The target is a flavin reductase family protein from Corynebacterium tapiri: MRRKLTVPTIADVYRAIPTPITAVAARVGEQDIAMVLSSFVALSDDPALVGISVKRGSSTWPLLREATSLGINILTGGHSGLIDSYSLPSHERLVGSTYRADAGAIIIADAPTSLVCHIEREIEMGDHIFVVLAVDNVLHDPKIGRPIVHHQRRVTELMEYQI

The starting binder is a nanobody (VHH) of 121 residues: QVQLQESGGGLVQAGGSLRLSCAASGRVTNIYRMGWYRQAPGKERELVATIYNVGSARYADSVRGRFTIARDNAKNTVYLQMNSLNPEDTAVYYCNAVIITLSRAKSYDYWGQGTQVTVSS

Predicted structure:
């Protein structure tokens, strides 16, 4: 058998790095808009800052960036319907989810962590925009579900670390 | 349940200052945000200022630069320092506390009884 793939692409290498799965969601005008991302990163404790990376060609980000406040929701396996909604229009992705808006930011039910944020700045980074967000509110309950991660084009739950 | 008790209202001359306090009691460990609203006669209740659990504050445009909201987590108390008061600030001021639970994304609002602020010309 001859080996066909000898050198991984940069994209192949990135897929090997596990990332959290989040929903960035907001009420914009009369529509509830959501985007599922695997690019969340904590940046600073004081001031409280987080980051997300968004493709420049995203059809959803131009809508979300108009929100005065954004919810960033850490997802679990219980959110599979939302995660699988990527083919729907961005204003239809939250159908079937339980959630609420607070000053425009959407907090999704049964996420173990939700951050209410506003955009601090957007920085062009190659084929992506890196968005720095200031955190205004935090909801966290470690008893709610286990977070899921994106790894190798798969969604998986975290396993207990053996001691 | 959260109970809210306002104090510090009263009569003050235009240009003067007042400091409102709102003490929260009961189930206070997970208050998501606290704030002040006001209602003048014949008008709808409007947001004055809110403070989030991370310490960020937001203000109505009409009070920005004159009012300051602060939160003392050790005392479960929120304060509204009101400076450069004018007659348009006359209203009943209500304290609000919001708890949001992640389970089912439920929101619970709690309100104080209100405290009268009257600014004479």
């Amino acid at each position: 058998m001859r080996r066909k793939l000898t050198v991984p692409t940069i994209a192949d290498v990135y897929r090997a790095i596990p990332t959290p799965i989040t929903a960035v969601a907001a009420r914009v005008g009369e529509q509830d808009i959501a985007m599922v991302l695997s690019s969340f990163v904590a940046l600073s404790d004081d001031p409280a800052l987080v980051g997300i990376s968004v493709k420049r060609g995203s059809s959803t980000w131009p809508l979300l960036r108009e929100a005065t406040s954004l919810g960033i929701n850490i997802l679990t396996g219980g959110h599979s319907g939302l995660i699988d909604s990527y083919s729907l229009p961005s204003h239809e992705r939250l159908v079937g989810s339980t959630y609420r808006a607070d000053a425009g930011a959407i907090i999704i039910a049964d996420a173990p962590t939700s951050l209410v944020c506003h955009i601090e700045r957007e920085i062009e980074m190659g084929d992506h925009i890196f968005v720095v967000l200031a955190v205004d509110n935090v909801l966290h309950d470690p008893k709610i579900g286990r977070p899921i991660v994106h790894h190798q084009r798969r969604v998986t739950e975290l396993m207990e670390y053996q001691i | 349940q959260v109970q809210l008790q306002e104090s510090g209202g009263g009569l003050v001359q235009a240009g003067g200052s007042l400091r409102l306090s709102c003490a929260a009691s009961g189930r206070v460990t997970n208050i998501y945000r606290m704030g002040w609203y006001r209602q003048a006669p014949g008008k709808e209740r409007e947001l004055v200022a809110t403070i989030y659990n991370v310490g960020s504050a937001r203000y109505a445009d009409s009070v920005r630069g004159r009012f300051t909201i602060a939160r003392d987590n050790a005392k479960n108390t929120v304060y509204l320092q009101m400076n450069s008061l004018n007659p348009e600030d006359t209203a009943v001021y209500y304290c609000n506390a919001v708890i949001i639970t992640l389970s089912r994304a439920k929101s619970y609002d709690y309100w104080g009884q209100g405290t009268q602020v009257t600014v004479s010309s």

The site consists of strands and loops around target residues 98–116 and 135–144, where hydrophobic Leu139 lies among polar and charged residues, including Arg100, Asp102, Asp110, Asp136 and Asn137. Numbering is sequential along each chain and follows no antibody scheme. All structures and changes in binding described here come from computation, and none has been checked by experiment.

Arg33Leu, in CDR1, ranks worse than the starting design. Arg33 forms a salt bridge with target Asp102, which leucine cannot do. The variant has no reliable modelled placement, so the lost charge pair is a likely cause rather than an observed one.

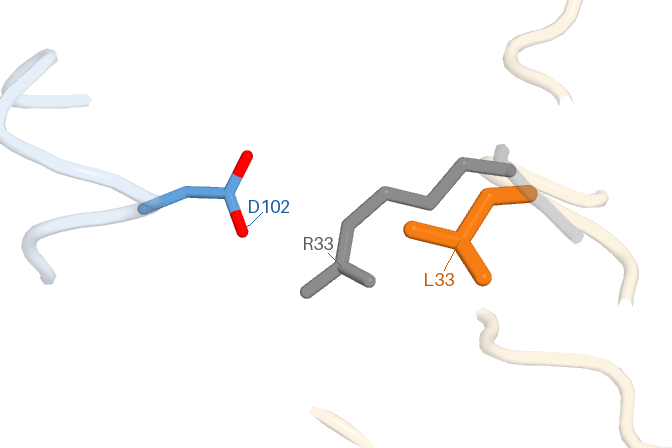
Arg33Leu beside target Asp102, with the old side chain in gray, the new one in orange and the target in blue. These views use one predicted model apiece and draw its polar contacts as dashes; only those that persist from model to model count as bonds in the text.

Tyr52Ser, in CDR2, ranks far better and becomes the running best. Tyrosine rests against target Asp136 and Asn137, whereas serine keeps the Asn137 contact and hydrogen-bonds to the Asp136 backbone. A small, neutral hydroxyl side chain seems to suit this strand better than a bulky ring. Elsewhere, binder Leu102 gains target Ile144, while binder Val54 loses target Asn137 and binder Ile100 loses target Asp102 and Ile107.

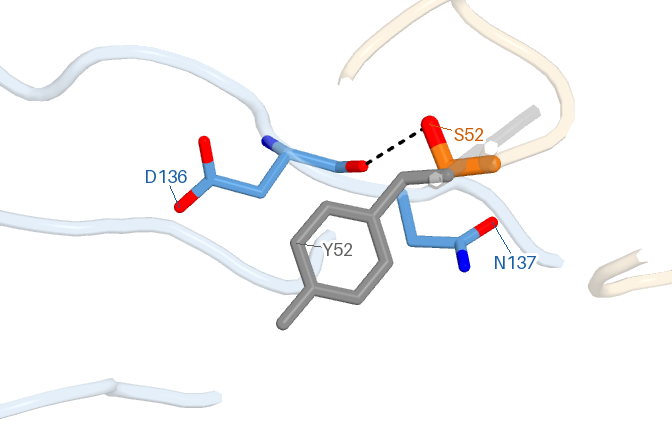
Tyr52Ser with target Asp136 and Asn137.

With Tyr32Phe + Ser56His + Leu102Asn, predicted binding is improved, and all three join Ser52 in the running best. In CDR1, Phe32 gives up tyrosine's hydrogen bond to target Asp102 but stays against Asn137 and Leu139 and adds Val138. His56 lies on target Asp136, as serine did. In CDR3, Asn102 keeps the main-chain bond to target Asp110, loses contact with His140 and adds hydrogen bonds to the Ala111 and Pro112 backbone. An amide can satisfy backbone groups as leucine cannot, which may help, but the gain cannot be assigned to one mutation.

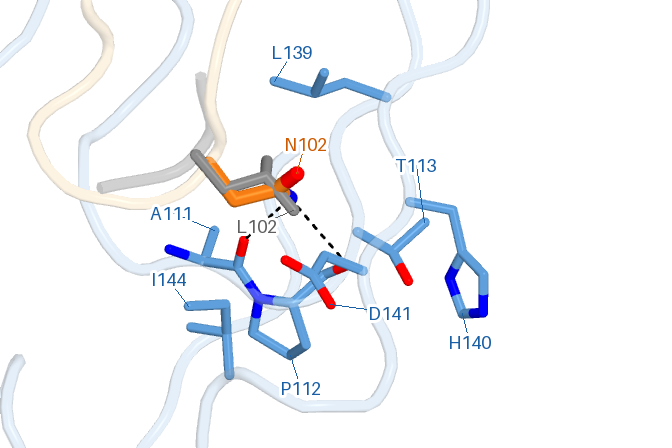
Leu102Asn among target Ala111, Pro112, Leu139, Asp141 and Ile144.

Ile100Leu + Asn102Arg + Lys106Asn ranks far worse than this running best and yields no dependable complex. Among these CDR3 residues, Ile100 touches target Arg100 and Leu139, while Lys106 only grazes Arg100. Arginine may be too long to reproduce the hydrogen bonds of binder Asn102, though the three effects are not separated.

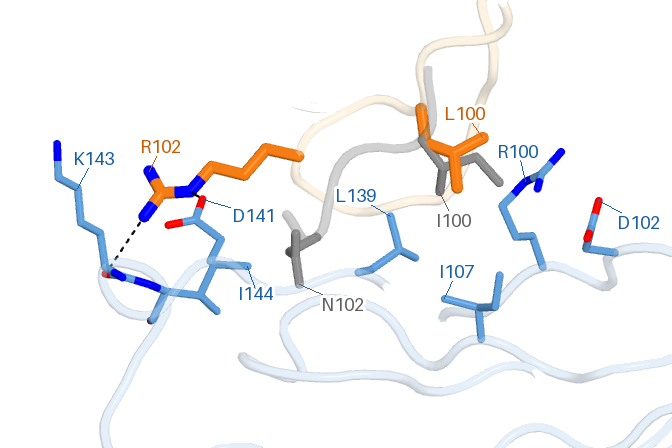
Asn102Arg and Ile100Leu near target Arg100, Leu139, Asp141 and Ile144.

For Arg33Asn + Ser52Tyr + Arg58Gly, predicted binding is greatly reduced. The variant cannot be placed with confidence. It removes the charge that pairs with target Asp102, the serine that bonds to the target Asp136 backbone and an arginine at the fringe of the site, and any of these may contribute.

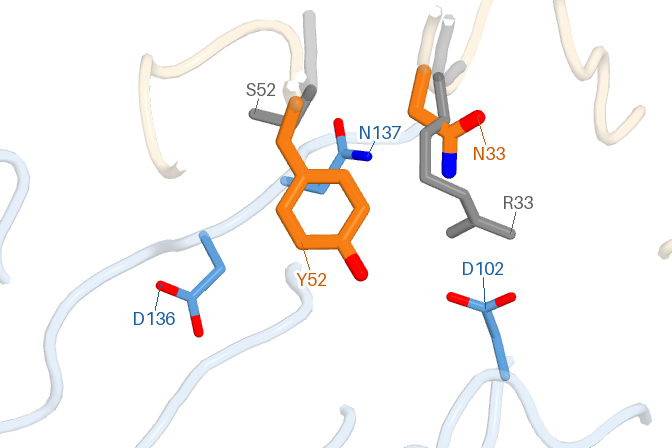
Ser52Tyr and Arg33Asn with target Asp102, Asp136 and Asn137.

Ser52Ala + Ile100Lys + Asn102Phe ranks far worse, and its binding geometry is uncertain. Alanine and phenylalanine lack the groups with which Ser52 and Asn102 bond to the target backbone. Lysine would also bring a positive charge close to target Arg100 and Leu139, probably a poor match for either.

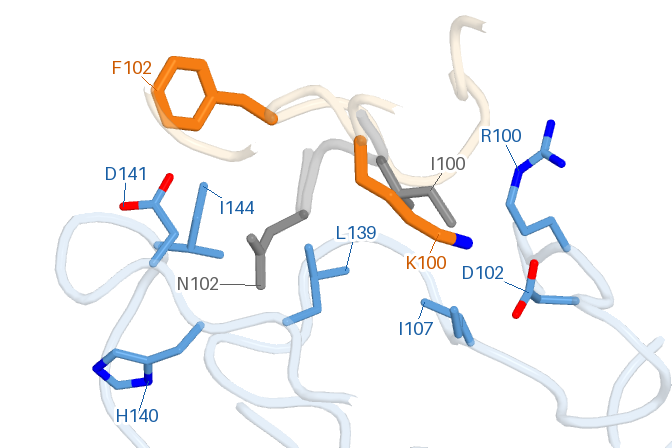
Asn102Phe and Ile100Lys, laid onto the earlier design's pose, near target Arg100, Leu139 and Ile144.

With Arg58Gly, in CDR2, the modelled interface deteriorates sharply. Arg58 only brushes target Asp136 and glycine makes no lasting contact, so the contacts do not explain a loss this large. Longer-range attraction to the acidic site may matter, or glycine may loosen the binder's backbone.

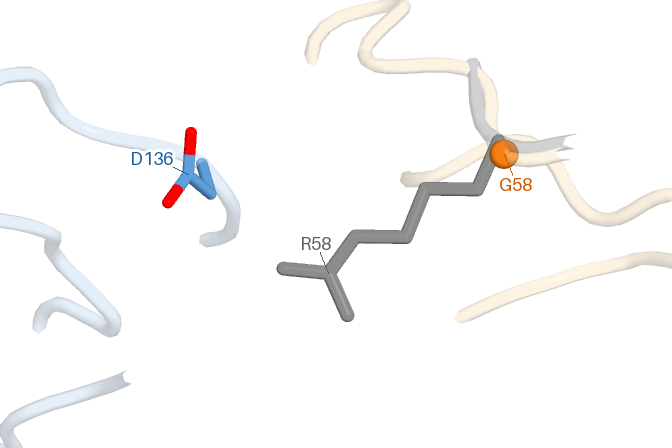
Arg58Gly beside target Asp136.

Asn102Glu ranks far worse. Asparagine bonds to the backbone of target Asp110, Ala111 and Pro112, whereas glutamate retains only a glancing contact with Ile144, and binder Ser103 takes over the bond to Asp110. A longer, negative side chain is plausibly unwelcome between target Asp110 and Asp141, and it cannot donate hydrogen bonds as the amide does.

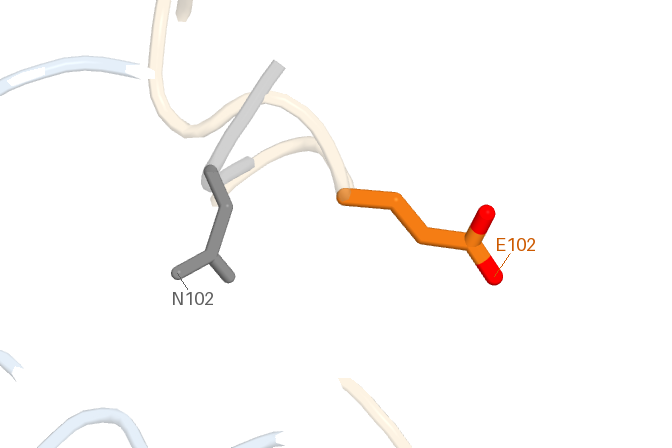
Asn102Glu, with the old binder laid onto the new pose.

Phe32Asn + Ser52Asn + Asn53Ser greatly reduces predicted binding and leaves no trustworthy structure to inspect. In the running best, these three residues hold the target strand from Asp136 to Leu139. Removing the ring while changing the reach of two hydrogen-bonding side chains probably spoils that fit.

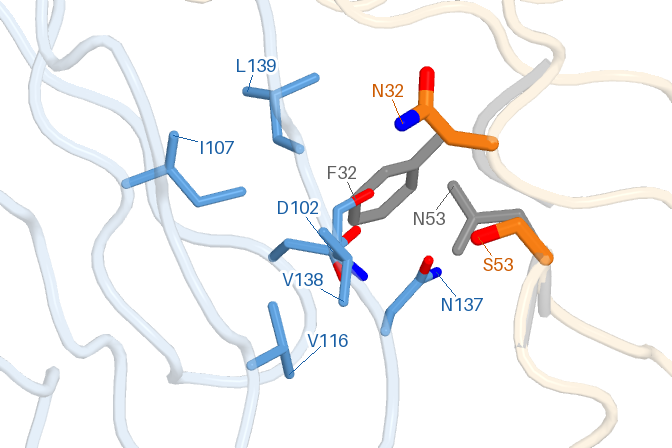
Phe32Asn and Asn53Ser, laid onto the earlier design's pose, with target Asn137, Val138 and Leu139.

Phe32Ser + Ser52Asp + Ser103Leu ranks far worse, with no settled placement on the target. Serine is unlikely to cover target Val138 and Leu139 as Phe32 does, and aspartate would face target Asp136. Binder Ser103 only skims target Asp110 and Ile144, so its part is unclear.

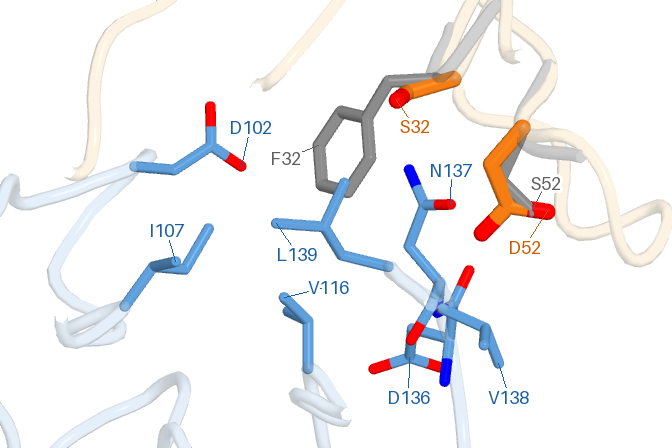
Phe32Ser and Ser52Asp, laid onto the earlier design's pose, along target Asp136 to Leu139.

With Asn53Asp + Ile100Leu + Ser107Val, predicted binding is much reduced and the modelled complex is unreliable. Asn53 hydrogen-bonds to target Asn137 and the Val138 backbone, and aspartate keeps its shape but swaps its donor group for a charge. The other two mutations alter side chains resting on target Arg100 and may share the cost.

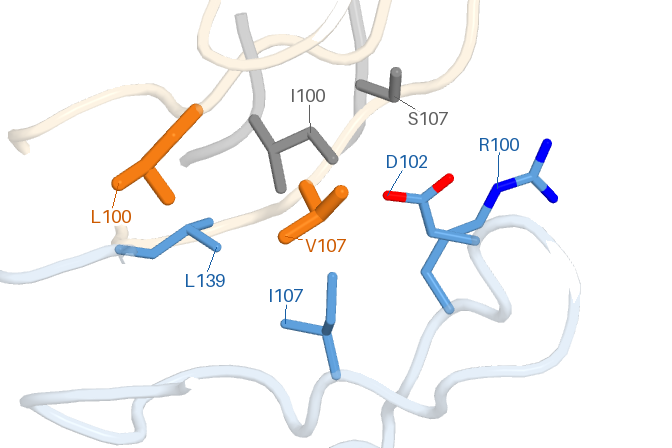
Ile100Leu and Ser107Val with target Arg100, Asp102, Ile107 and Leu139.

Ser52Asp on its own ranks far worse. No convincing pose emerges, but the chemistry suggests a reason: the hydroxyl that bonds to the target Asp136 backbone becomes a carboxylate, which cannot donate a hydrogen bond and would be repelled by the Asp136 side chain.

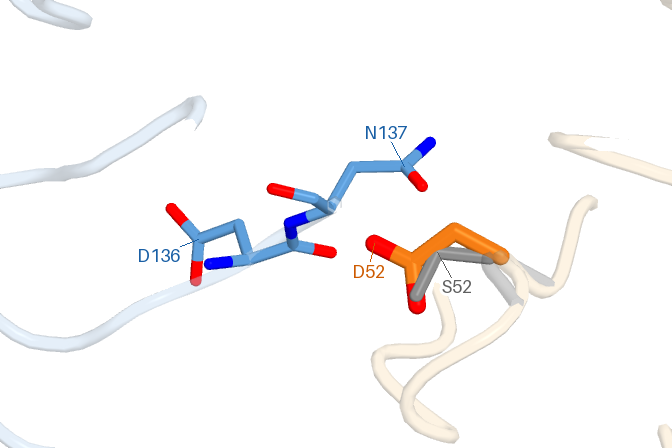
Ser52Asp, laid onto the earlier design's pose, beside target Asp136 and Asn137.

Asn53Ser reduces predicted binding. Serine still bonds to target Asn137 but no longer to the Val138 backbone, presumably because it is too short. CDR3 also loses two backbone hydrogen bonds, from binder Arg104 to target Asp110 and from binder Ala105 to target Arg100.

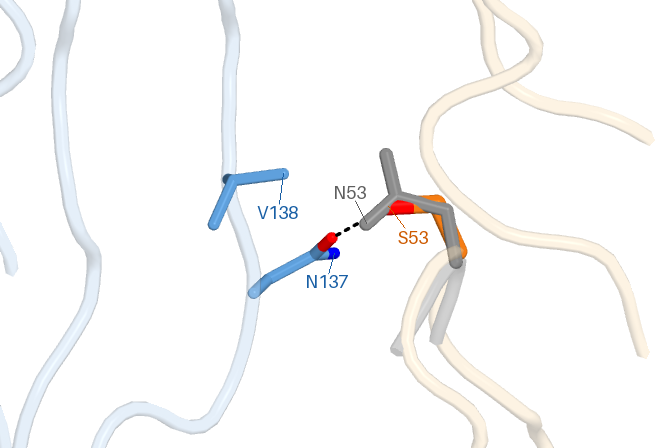
Asn53Ser with target Asn137 and Val138.

Arg104Phe, in CDR3, ranks worse. Both residues bond to target Asp110 through their backbone, so the contacts offer no explanation. Arginine's charge may be useful near this acidic loop even without a salt bridge.

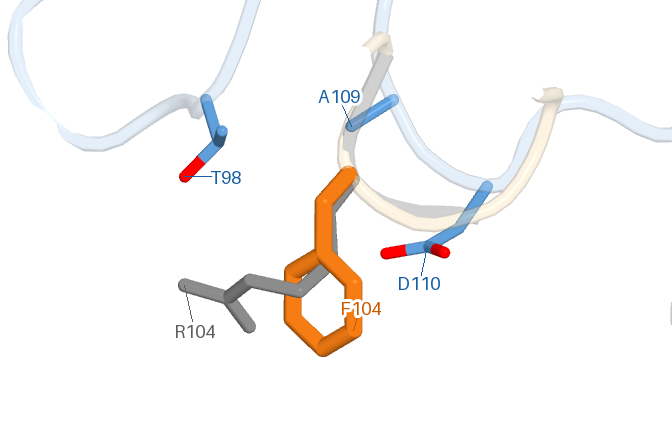
Arg104Phe near target Thr98, Ala109 and Asp110.

For Ser52Asp + Ser103Tyr + Ser107Gly, predicted binding is strongly reduced and the binder's position is unresolved. Ser52Asp causes a large loss alone and could account for this one. The variant also puts a large ring at a marginal contact and removes the side chain that meets target Arg100.

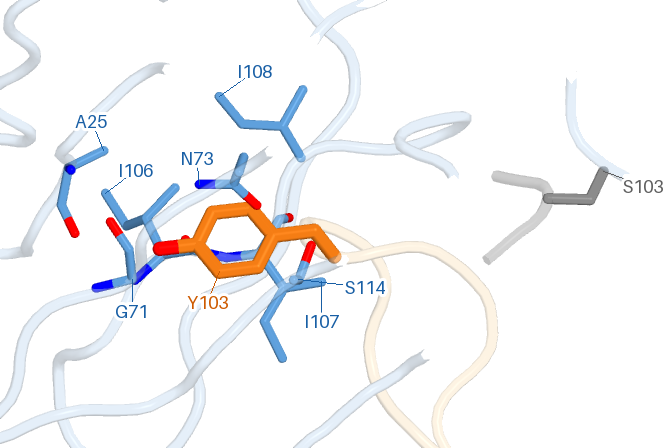
Ser103Tyr, laid onto the earlier design's pose, near target Asn73, Ile106, Ile107 and Ile108.

With Ile100Phe, the modelled interface deteriorates greatly. The ring keeps target Leu139 but trades Arg100 for Ile107. Nearby, binder Asn102 loses its bonds to target Asp110 and Ala111, and binder Ser103 pairs with Asp110 instead. The extra bulk appears to shift CDR3 along the target loop.

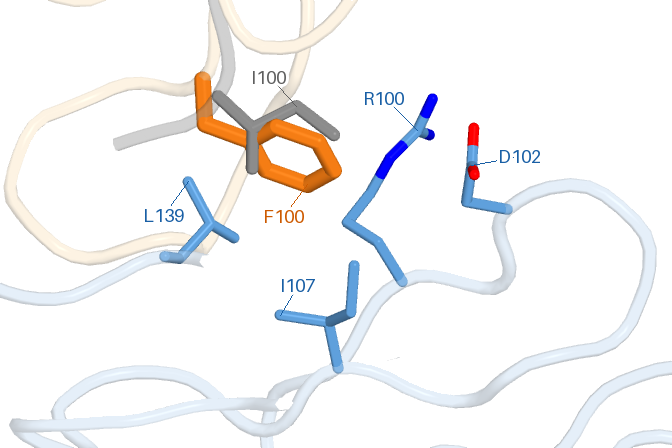
Ile100Phe among target Arg100, Asp102, Ile107 and Leu139.

Phe32Leu + Val54Leu + Arg104Tyr ranks far worse. Leu32 still touches target Asn137 and Leu139 but lacks the Val138 contact and the backbone hydrogen bond to Asn137. Leu54 leaves target Val138 for Val135 and Asn137, while Tyr104 keeps the backbone bond to target Asp110. Binder Ser52 and Asn53 also lose contacts with target Asn137, which suggests a poorer fit along the strand without singling out a mutation.

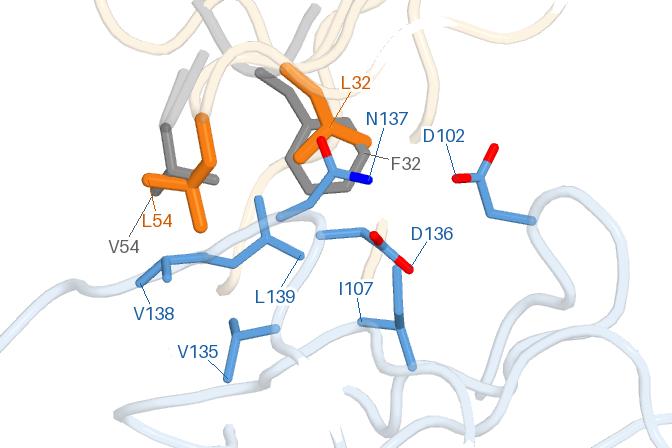
Phe32Leu and Val54Leu along target Val135 to Leu139.

Arg104Ile greatly reduces predicted binding. The backbone bond to target Asp110 disappears, isoleucine makes only faint contact with target Thr98 and Ala109, and binder Val54 leaves target Asp136. Besides removing the charge, a β-branched side chain may disturb a loop shape that phenylalanine and tyrosine still allow.

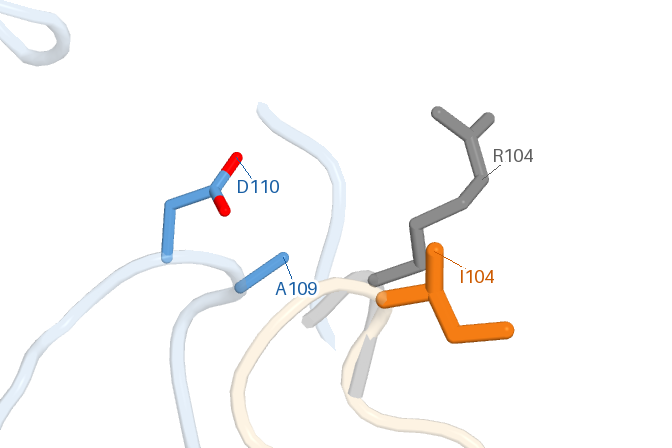
Arg104Ile beside target Ala109 and Asp110.

The best design overall carries Tyr32Phe + Tyr52Ser + Ser56His + Leu102Asn. It ranks far better than the start, and its predicted interface is moderately confident.

Its sequence is: QVQLQESGGGLVQAGGSLRLSCAASGRVTNIFRMGWYRQAPGKERELVATISNVGHARYADSVRGRFTIARDNAKNTVYLQMNSLNPEDTAVYYCNAVIITNSRAKSYDYWGQGTQVTVSS

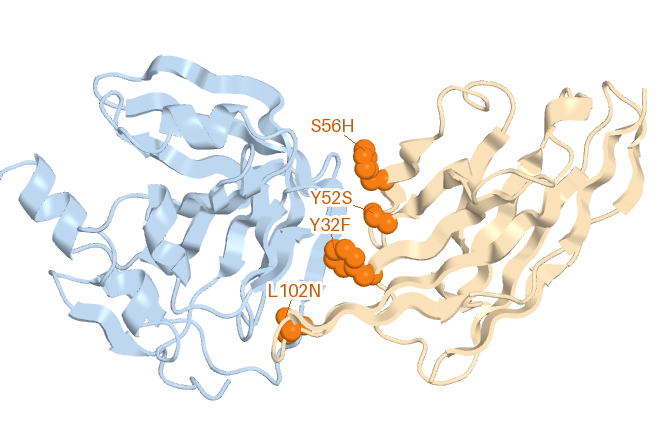
The whole final complex, with the target in pale blue, the binder in pale orange and the side chains that differ from the start as orange spheres.

The predictions favor a binder that hydrogen-bonds to this target's backbone through compact, neutral side chains. Along the target strand from Asp136 to Leu139, that means serine at binder position 52, the clearest single gain, and asparagine at 53, with Phe32 and Val54 supplying nonpolar contact. At the target loop from Asp110 to Pro112, it means asparagine at binder position 102, with Ile100 of the binder resting on target Leu139. Binder Phe32, His56 and Asn102 improve on their starting residues as a set, and their separate shares are unknown.

The predictions also favor keeping binder Arg33 for its salt bridge to target Asp102, along with binder Arg58 and Arg104, despite their sparse side-chain contacts. They disfavor acidic residues at binder positions 52 and 102, aromatic bulk at 52 and 100, a shorter side chain at 53, and hydrophobic or glycine replacements for the arginines facing this acidic site.